Fitting an antibody Fv to a CENP-V/GFA domain protein

The surface covered by the starting antibody took in a glutamine-rich loop, neighbouring strands that included the C-terminal one, and the edge of a helix. It belonged to a CENP-V/GFA domain-containing protein from Nostocaceae. All complexes here were modelled, and every binding outcome is a prediction drawn from them, not a measurement.

Target sequence: MHSQHFPLRGGCHCGNLKLIFNSTKTPNQLAVRTCACSFCRKHGTRSTSDPNGNLQIQMMNPEQVIRYRFGMYTADFLICGGCGVYVAALMQPETQQSFATINVNALDCAHLVSQDSITVDYDGETMRSRQERRLRAWTPVVSISK

Starting Fv: VH: QVQLQQPGTDLVKPGASVKLSCKASGYTDELGRYHWVKQRPGQGLEWIGNIRRYDGKTNQNEKFKNKATLTVDKSSSTAYMHLSSLTSEDSAVYYCAIANYRDRYWGQGTTLTVSS VL: DIVMTQSQKFMSTSVGDRVSVTCKASQNVDKFLAWYQQKPGQSPKALIYSATNRHSGVPDRFTGSGSGTDFTLTISDVQSEDLTEYFCEQYYSAPITFGGGTKLEIK

The two are predicted to dock like this:
């Protein structure tokens, strides 16, 4: 079975962070999650991912990218230091792969993404269970490049 | 094209320390980790640990916690593994590798011999 | 630690045959499994990542399958250069662990 990929582009406002989300799903088929944590609430963000797709990240000026961490410090929340836009959360497991969940608002096609979302509250997860969930649900990151 | 350069051999005395190097060329991905793997003659592979290229954060096999120390010099794209208090058990081929989601690049290995 | 078991240490085959090398994980590793080939005196060569994906430049005769705990590397139309050693690696969780290896020999 060959999966069709749909390249969904996005990034921050000033162009420093750019995304190519190669999804196996169209925008209206993407599963959307709304996280109850205070970071996600303060940003008003919704998250999506595709474990069968992949993500490319470009950083035109990596020194102007904030890698914000909080709580158990299990992910880097990538925020443009110039324009302040949060684009994706990045997890780098102890092994050799990286995974991300994507802020829907950072996608150019955000207006086409389903308005239905699953409200999630991950408070109380162990570090191990959080990593295992993300390994199954998040999008493999194939590159971060200039 | 990506290449990992390791010294071919090193001969050291018991009780000494050694610092093995692994120089990467042609590799620019921020996601890469340098892995170190031990292979004793006629035996399988043992993972020693890895180190992230961009910030030097390490993950080590507990078995090697007091034996190996991993560092990286990002400006020269070189990873280092310091092995201390060497014994004959440390005689092996030591590989470095860079791995990410899709890429697997291996050095040719350094043969370390610990002999009186 | 997740133990990776390759129950066959040696397997006899002939050029042109189809052979399957198996690898069993002691715990679920999902699809985070790689296959390597290693010739005597050489470093490992990556064949398969994510259980089923061939690395660039790997011939189509190498096929990976399985998920969870049971994994198979299948070599169709075995060539003389394939008569060497193969091992699996789980990279689901640290420490990364390897199978003990399976050596293909001429029948």
């Amino acid at each position: 079975m060959h999966s069709q990929h749909f390249p969904l582009r996005g990034g921050c406002h000033c162009g420093n962070l750019k995304l190519i989300f190669n999804s196996t799903k169209t925008p209206n088929q993407l599963a959307v999650r709304t996280c109850a944590c205070s970071f996600c609430r303060k940003h008003g963000t919704r998250s999506t991912s595709d474990p069968n797709g992949n993500l490319q990240i470009q950083m035109m000026n990596p020194e102007q990218v904030i890698r914000y961490r909080f709580g158990m410090y299990t992910a880097d929340f990538l925020i443009c230091g110039g324009c302040g836009v949060y684009v994706a959360a990045l997890m780098q497991p102890e092994t050799q792969q990286s995974f991300a969940t994507i802020n829907v608002n950072a996608l150019d096609c955000a207006h086409l993404v389903s308005q239905d979302s699953i409200t999630v509250d991950y408070d109380g997860e162990t570090m191990r269970s959080r990593q295992e969930r993300r390994l199954r649900a998040w999008t493999p990151v194939v590159s971060i490049s200039k | 094209q990506v290449q990992l350069q390791q010294p071919g051999t090193d001969l050291v005395k018991p009780g000494a320390s050694v610092k093995l190097s692994c120089k990467a060329s042609g590799y620019t991905d921020e996601l890469g980790r340098y892995h170190w793997v031990k292979q004793r003659p006629g035996q399988g592979l043992e993972w020693i640990g890895n180190i992230r290229r961009y910030d030097g954060k390490t993950n080590q096999n507990e078995k090697f916690k007091n034996k190996a120390t991993l560092t990286v010099d990002k400006s020269s794209s070189t990873a280092y593994m310091h092995l201390s208090s060497l014994t004959s058990e440390d005689s092996a081929v030591y590989y470095c590798a860079i791995a990410n989601y899709r890429d697997r690049y291996w050095g040719q290995g350094t043969t370390l011999t610990v002999s009186s | 630690d997740i133990v990776m078991t390759q129950s066959q240490k040696f397997m006899s085959t002939s050029v042109g045959d189809r052979v399957s090398v198996t690898c069993k994980a002691s715990q679920n590793v999902d699809k985070f499994l790689a296959w390597y080939q290693q010739k005597p005196g050489q470093s490992p060569k990556a064949l398969i990542y994510s259980a089923t994906n061939r690395h660039s430049g790997v011939p189509d005769r190498f096929t990976g399958s399985g998920s969870g705990t049971d994994f198979t590397l299948t070599i169709s139309d075995v060539q003389s250069e394939d008569l060497t050693e193969y091992f699996c690696e789980q990279y689901y969780s640290a420490p990364i662990t390897f199978g003990g290896g399976t050596k293909l020999e001429i029948k």

Heavy and light chain residues carry the prefixes H: and L:, and target residues have none. Numbering runs sequentially along each chain and follows no antibody scheme.

Round 1 changed H:Leu31 to Asp, H:Tyr54 to Phe and L:Ile96 to Asn. The leucine had rested on Ile144, the tyrosine had hydrogen-bonded to Arg67, and the isoleucine had lain against Thr95. Predicted affinity fell sharply. No reliable complex emerged, and any of the mutations could have been responsible.

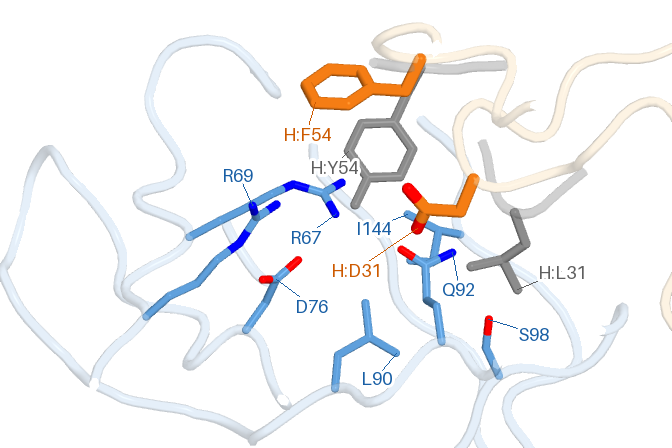
H:Leu31 to Asp and H:Tyr54 to Phe, overlaid on the earlier pose near Arg67 and Ile144, with old side chains gray, new ones orange and target residues blue. Throughout, dashed lines are the polar contacts of just the one model drawn; a bond that most other predictions lack is treated as absent in the text.

Round 2 tried H:Leu31 to Gln alone, again at the Ile144 contact. The predicted effect was strongly negative. The Fv could not be placed with confidence, which suggested that a polar amide was a poor substitute for leucine against a hydrophobic partner.

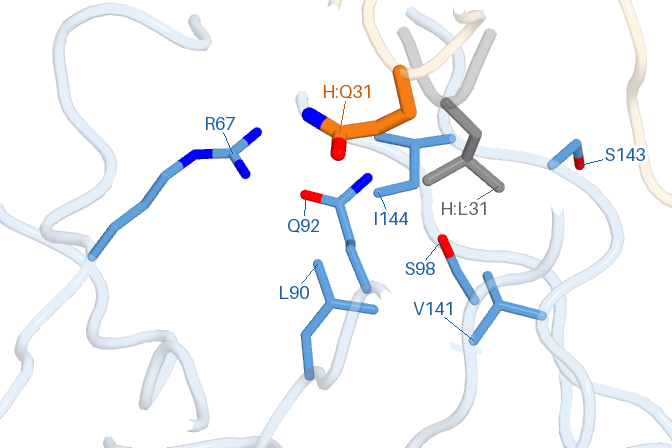
H:Leu31 to Gln, overlaid on the earlier pose near Val141, Ser143 and Ile144.

Round 3 took L:Tyr91 to Phe. This residue had nestled against Thr95, Gln96 and Gln97, its backbone bonding to Thr95. The mutation was expected to reduce affinity, and the binding mode became uncertain. Only a hydroxyl had gone, and the original contacts did not explain its importance.

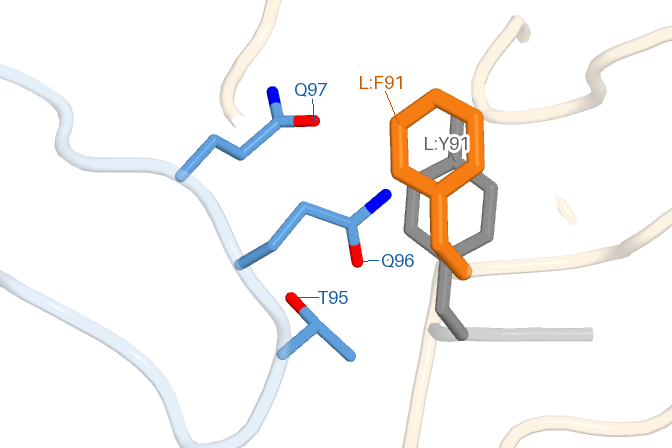
L:Tyr91 to Phe beside Thr95, Gln96 and Gln97.

Round 4 changed H:Arg33, which hydrogen-bonded to the backbone of Pro93 and Thr95, to Lys. Predicted affinity rose greatly, and this became the running best. Lysine bonded to the backbone of Pro93 and Gln96, while L:Phe32 and L:Tyr91 gained contacts with Gln96 and H:Asp29 reached Ser143. Some CDR-H2 contacts were lost, but the smaller cationic group probably let the target loop seat better between the chains.

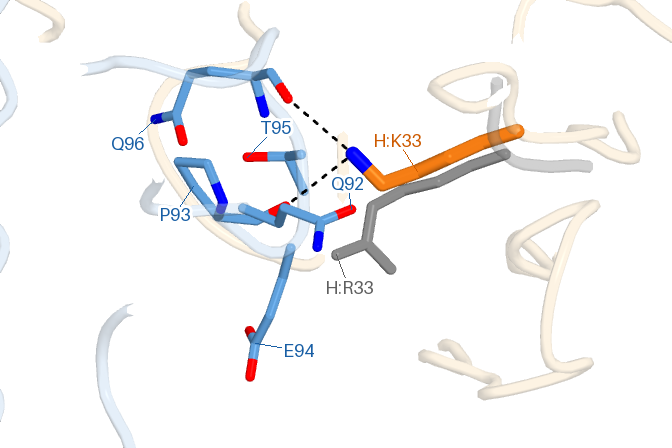
H:Arg33 to Lys along the loop from Gln92 to Gln96.

Round 5 combined H:Asn100 to Ile, H:Tyr101 to Lys and L:Tyr91 to Asn. The asparagine had only grazed Gln97 and Val142, whereas H:Tyr101 lay on Gln97, Pro140 and Val142, and L:Tyr91 held Thr95 and Gln96. The predicted effect was heavily negative. No dependable pose remained, perhaps because both aromatic rings had gone at once.

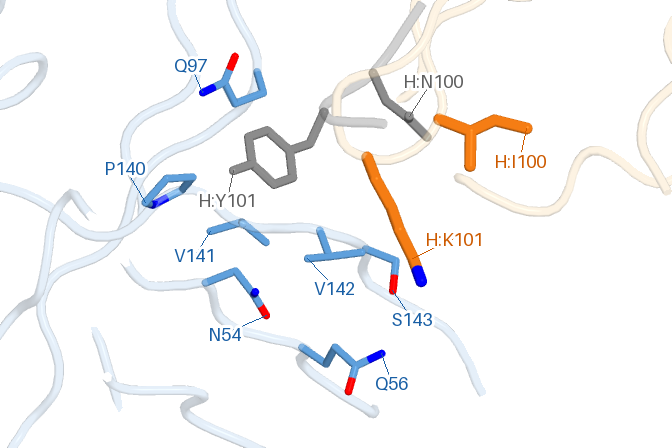
H:Tyr101 to Lys and H:Asn100 to Ile, overlaid on the earlier pose near Gln97, Pro140 and Val142.

Round 6 turned H:Arg102, which leaned on Val142, to Leu. This was expected to reduce affinity substantially. Leucine still touched Val142, but H:Asp29 lost Ser143 and Ile144, and CDR-H1 gained contacts with Gln92. The cost seemed to lie in a shifted pose more than in the local packing.

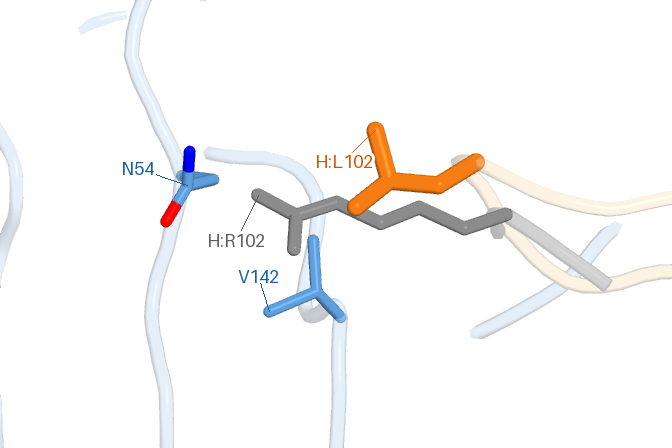
H:Arg102 to Leu near Asn54 and Val142.

Round 7 changed H:Tyr54 to Leu. In the running best, this tyrosine both touched and hydrogen-bonded to Gln92. Predicted affinity was essentially unchanged, and the mutation was not kept. Leucine merely brushed Arg67, so the tyrosine's grip on Gln92 had apparently contributed little.

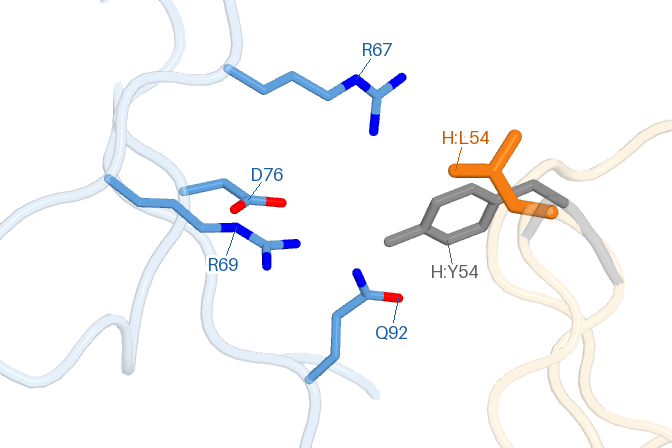
H:Tyr54 to Leu near Arg67 and Gln92.

Round 8 brought together H:Leu31 to Phe, H:Arg102 to Leu and L:Tyr91 to Phe. H:Leu31 now sat among Ser98, Val141, Ser143 and Ile144, with H:Arg102 on Val142 and L:Tyr91 on Thr95 and Gln96. Predicted affinity fell steeply. H:Phe31 kept Ile144 but swung toward Arg67, Leu90 and Gln92. The other two mutations had each been unfavourable alone, so this ring could not be singled out.

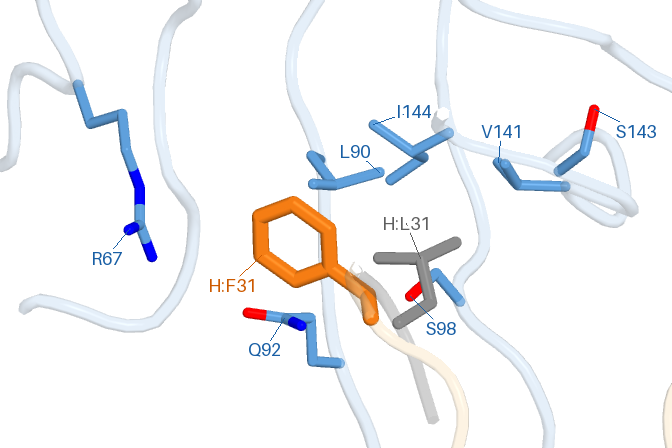
H:Leu31 to Phe among Arg67, Leu90, Gln92 and Ile144.

In round 9 the mutations were H:Asn50 to Leu, L:Lys31 to Leu and L:Ile96 to Met. The asparagine and lysine had bonded to the backbone of Glu94 and Pro51, respectively, and the isoleucine had touched Thr95. The predicted effect was severely negative, with no trustworthy complex. Leucine side chains cannot make those hydrogen bonds, a plausible part of the cause.

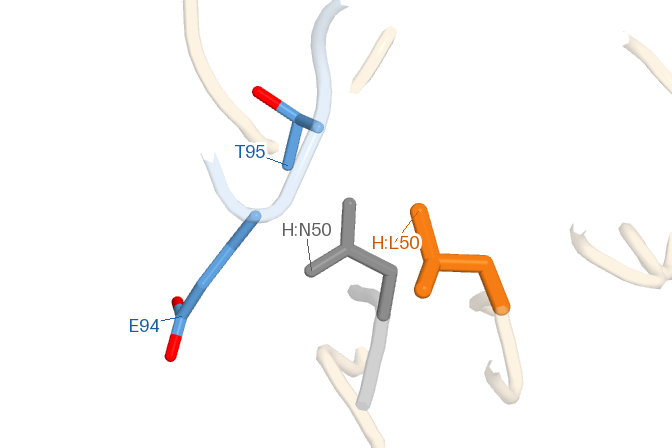
H:Asn50 to Leu beside Glu94 and Thr95.

Round 10 changed H:Leu31 to Ile, H:Tyr101 to Leu and L:Tyr91 to Ala, at positions that lay against Ile144, Pro140 and Thr95, respectively, among other partners. The set was expected to reduce affinity. H:Leu101 kept the tyrosine's partners and added Asn54, but H:Ile31 lost Ser98, and L:Ala91 no longer packed against Gln96, although its backbone bonds survived. Thinner packing may have been the cost.

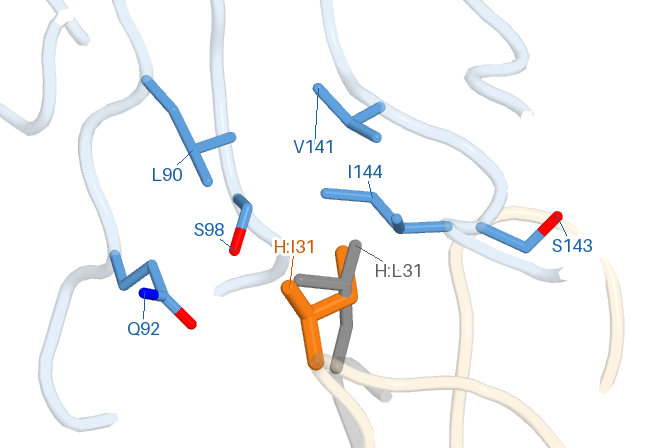
H:Leu31 to Ile near Ser98, Val141, Ser143 and Ile144.

Round 11 isolated H:Tyr101, the ring spanning Gln97, Pro140 and Val142, and changed it to Ser. Predicted affinity fell. Serine reached only Gln97, and H:Asp29 let go of the C-terminal strand. The side chain was probably too small to cover the nonpolar proline and valine.

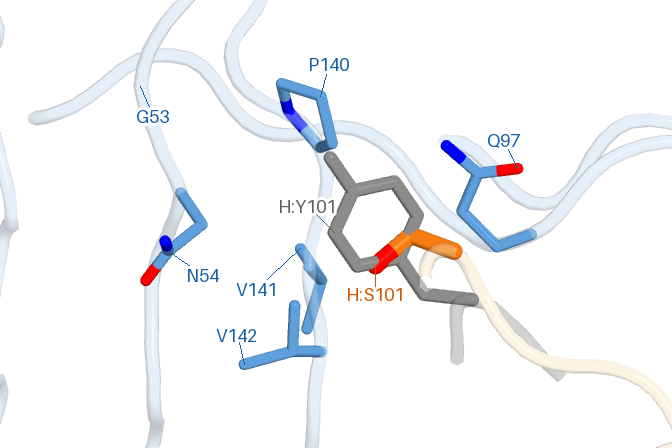
H:Tyr101 to Ser near Gln97, Pro140 and Val142.

Round 12 took L:Tyr92, whose backbone bonded to Gln96, to Leu. The predicted effect was strongly negative. That bond moved to Thr95, and far away H:Asp29 and H:Glu30 lost contacts with Ile144. The tyrosine may have helped set the orientation of the whole Fv.

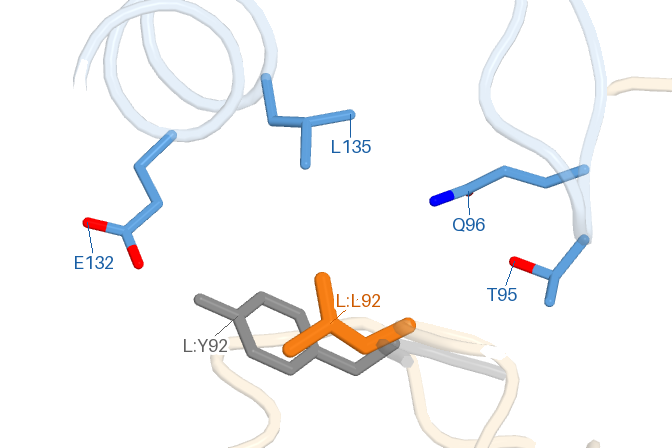
L:Tyr92 to Leu near Thr95, Gln96 and Leu135.

Round 13 changed H:Leu31 to Tyr, H:Tyr101 to Thr and H:Arg102 to Ala. The leucine had lain along the target from Val141 to Ile144, and the other two had shared Val142. The predicted effect was about neutral, so the running best stood. H:Tyr31 packed against Leu90, Gln92 and Ile144 and bonded to Arg67 and Asp76. H:Thr101 kept Gln97 and Val142 and bonded to the Val141 backbone, while H:Ala102 made no lasting contact. New hydrogen bonds may have offset lost packing.

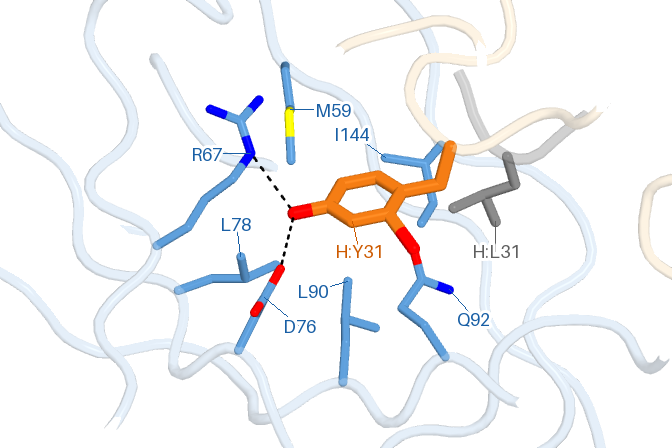
H:Leu31 to Tyr among Arg67, Asp76, Leu90 and Ile144.

Round 14 changed L:Tyr91 to Ser, L:Tyr92 to Phe and L:Ser93 to Arg. The tyrosines had held the Thr95–Gln96 stretch, which the serine only skimmed. Together the mutations were expected to reduce affinity. L:Ser91 bonded to Gln96, L:Phe92 met Glu132 and Leu135, and L:Arg93 formed a salt bridge with Glu132 but came close to the like-charged Arg128. These helix contacts apparently did not repay the grip that H:Asp29 and H:Glu30 lost around Ile144.

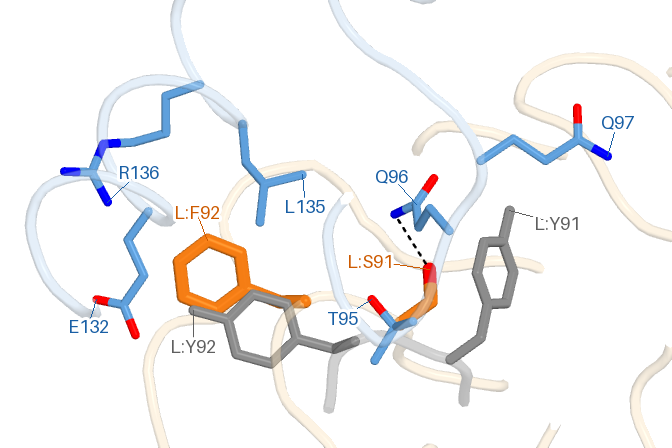
L:Tyr92 to Phe and L:Tyr91 to Ser near Thr95, Gln96, Glu132 and Leu135.

Round 15 tried H:Arg52 to Trp, L:Ser93 to Gly and L:Ile96 to Phe. The arginine had only slight contact with Gln92 and the serine with Thr95 and Gln96, while the isoleucine pressed on Thr95. Predicted affinity fell a long way, and no convincing pose was found. The new rings may have crowded the loop.

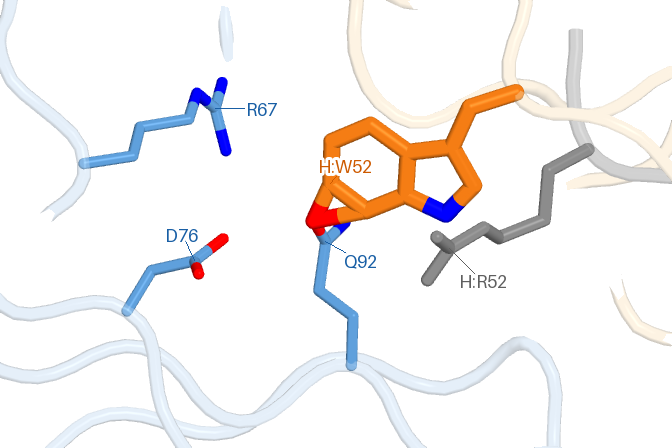
H:Arg52 to Trp near Arg67, Asp76 and Gln92.

Round 16 changed H:Tyr54 to Trp, H:Asp55 to Glu and H:Ala99 to Thr. The tyrosine had engaged Gln92, and the other two had no consistent partner. Predicted affinity rose, making this the running best. H:Trp54 spread over Met59, Arg67, Leu90 and Ile144, H:Glu55 formed a salt bridge with Arg67, and H:Thr99 made no steady contact. The broader ring and longer acid probably reached surface their predecessors had missed, outweighing some lost light-chain contacts, though neither was tested alone.

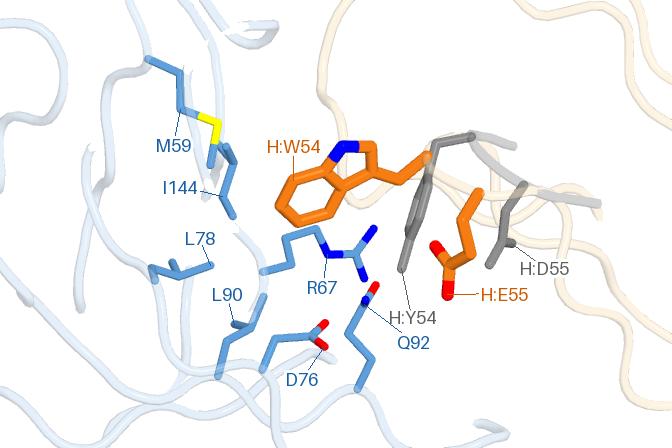
H:Tyr54 to Trp and H:Asp55 to Glu near Met59, Arg67, Leu90 and Ile144.

That design was the best overall, carrying H:Lys33, H:Trp54, H:Glu55 and H:Thr99. Its interface was modelled with confidence, and its predicted affinity was far above that of the starting Fv.

Final Fv: VH: QVQLQQPGTDLVKPGASVKLSCKASGYTDELGKYHWVKQRPGQGLEWIGNIRRWEGKTNQNEKFKNKATLTVDKSSSTAYMHLSSLTSEDSAVYYCAITNYRDRYWGQGTTLTVSS VL: DIVMTQSQKFMSTSVGDRVSVTCKASQNVDKFLAWYQQKPGQSPKALIYSATNRHSGVPDRFTGSGSGTDFTLTISDVQSEDLTEYFCEQYYSAPITFGGGTKLEIK

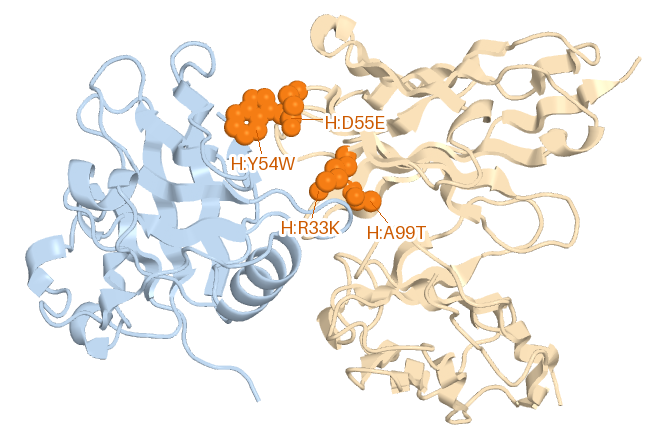
The whole final complex, with the target pale blue, the binder pale orange and side chains that differ from the start as orange spheres.

The predictions favoured a binder that held the Gln92–Gln97 loop and the C-terminal strand together. At the loop, they favoured side chains that donate hydrogen bonds to the backbone, above all H:Lys33, with H:Asn50 alongside. L:Tyr91 and L:Tyr92 were best left as tyrosines, and L:Ile96 stayed against Thr95, though it was never changed alone. Toward the C terminus, the preference was for H:Asp29 and H:Glu30 beside Ile144, a hydrophobic body such as leucine at H:31, and enough bulk at H:101 to cover Val142, with tyrosine also reaching Pro140. The patch around Met59, Leu90 and Arg67 appeared to suit a large aromatic at H:54 paired with glutamate at H:55.

The models argued against small polar residues at H:31, serine at H:101, and leucine at H:102 or L:92. More generally, they disfavoured gaining contacts elsewhere at the price of the hold on Ile144.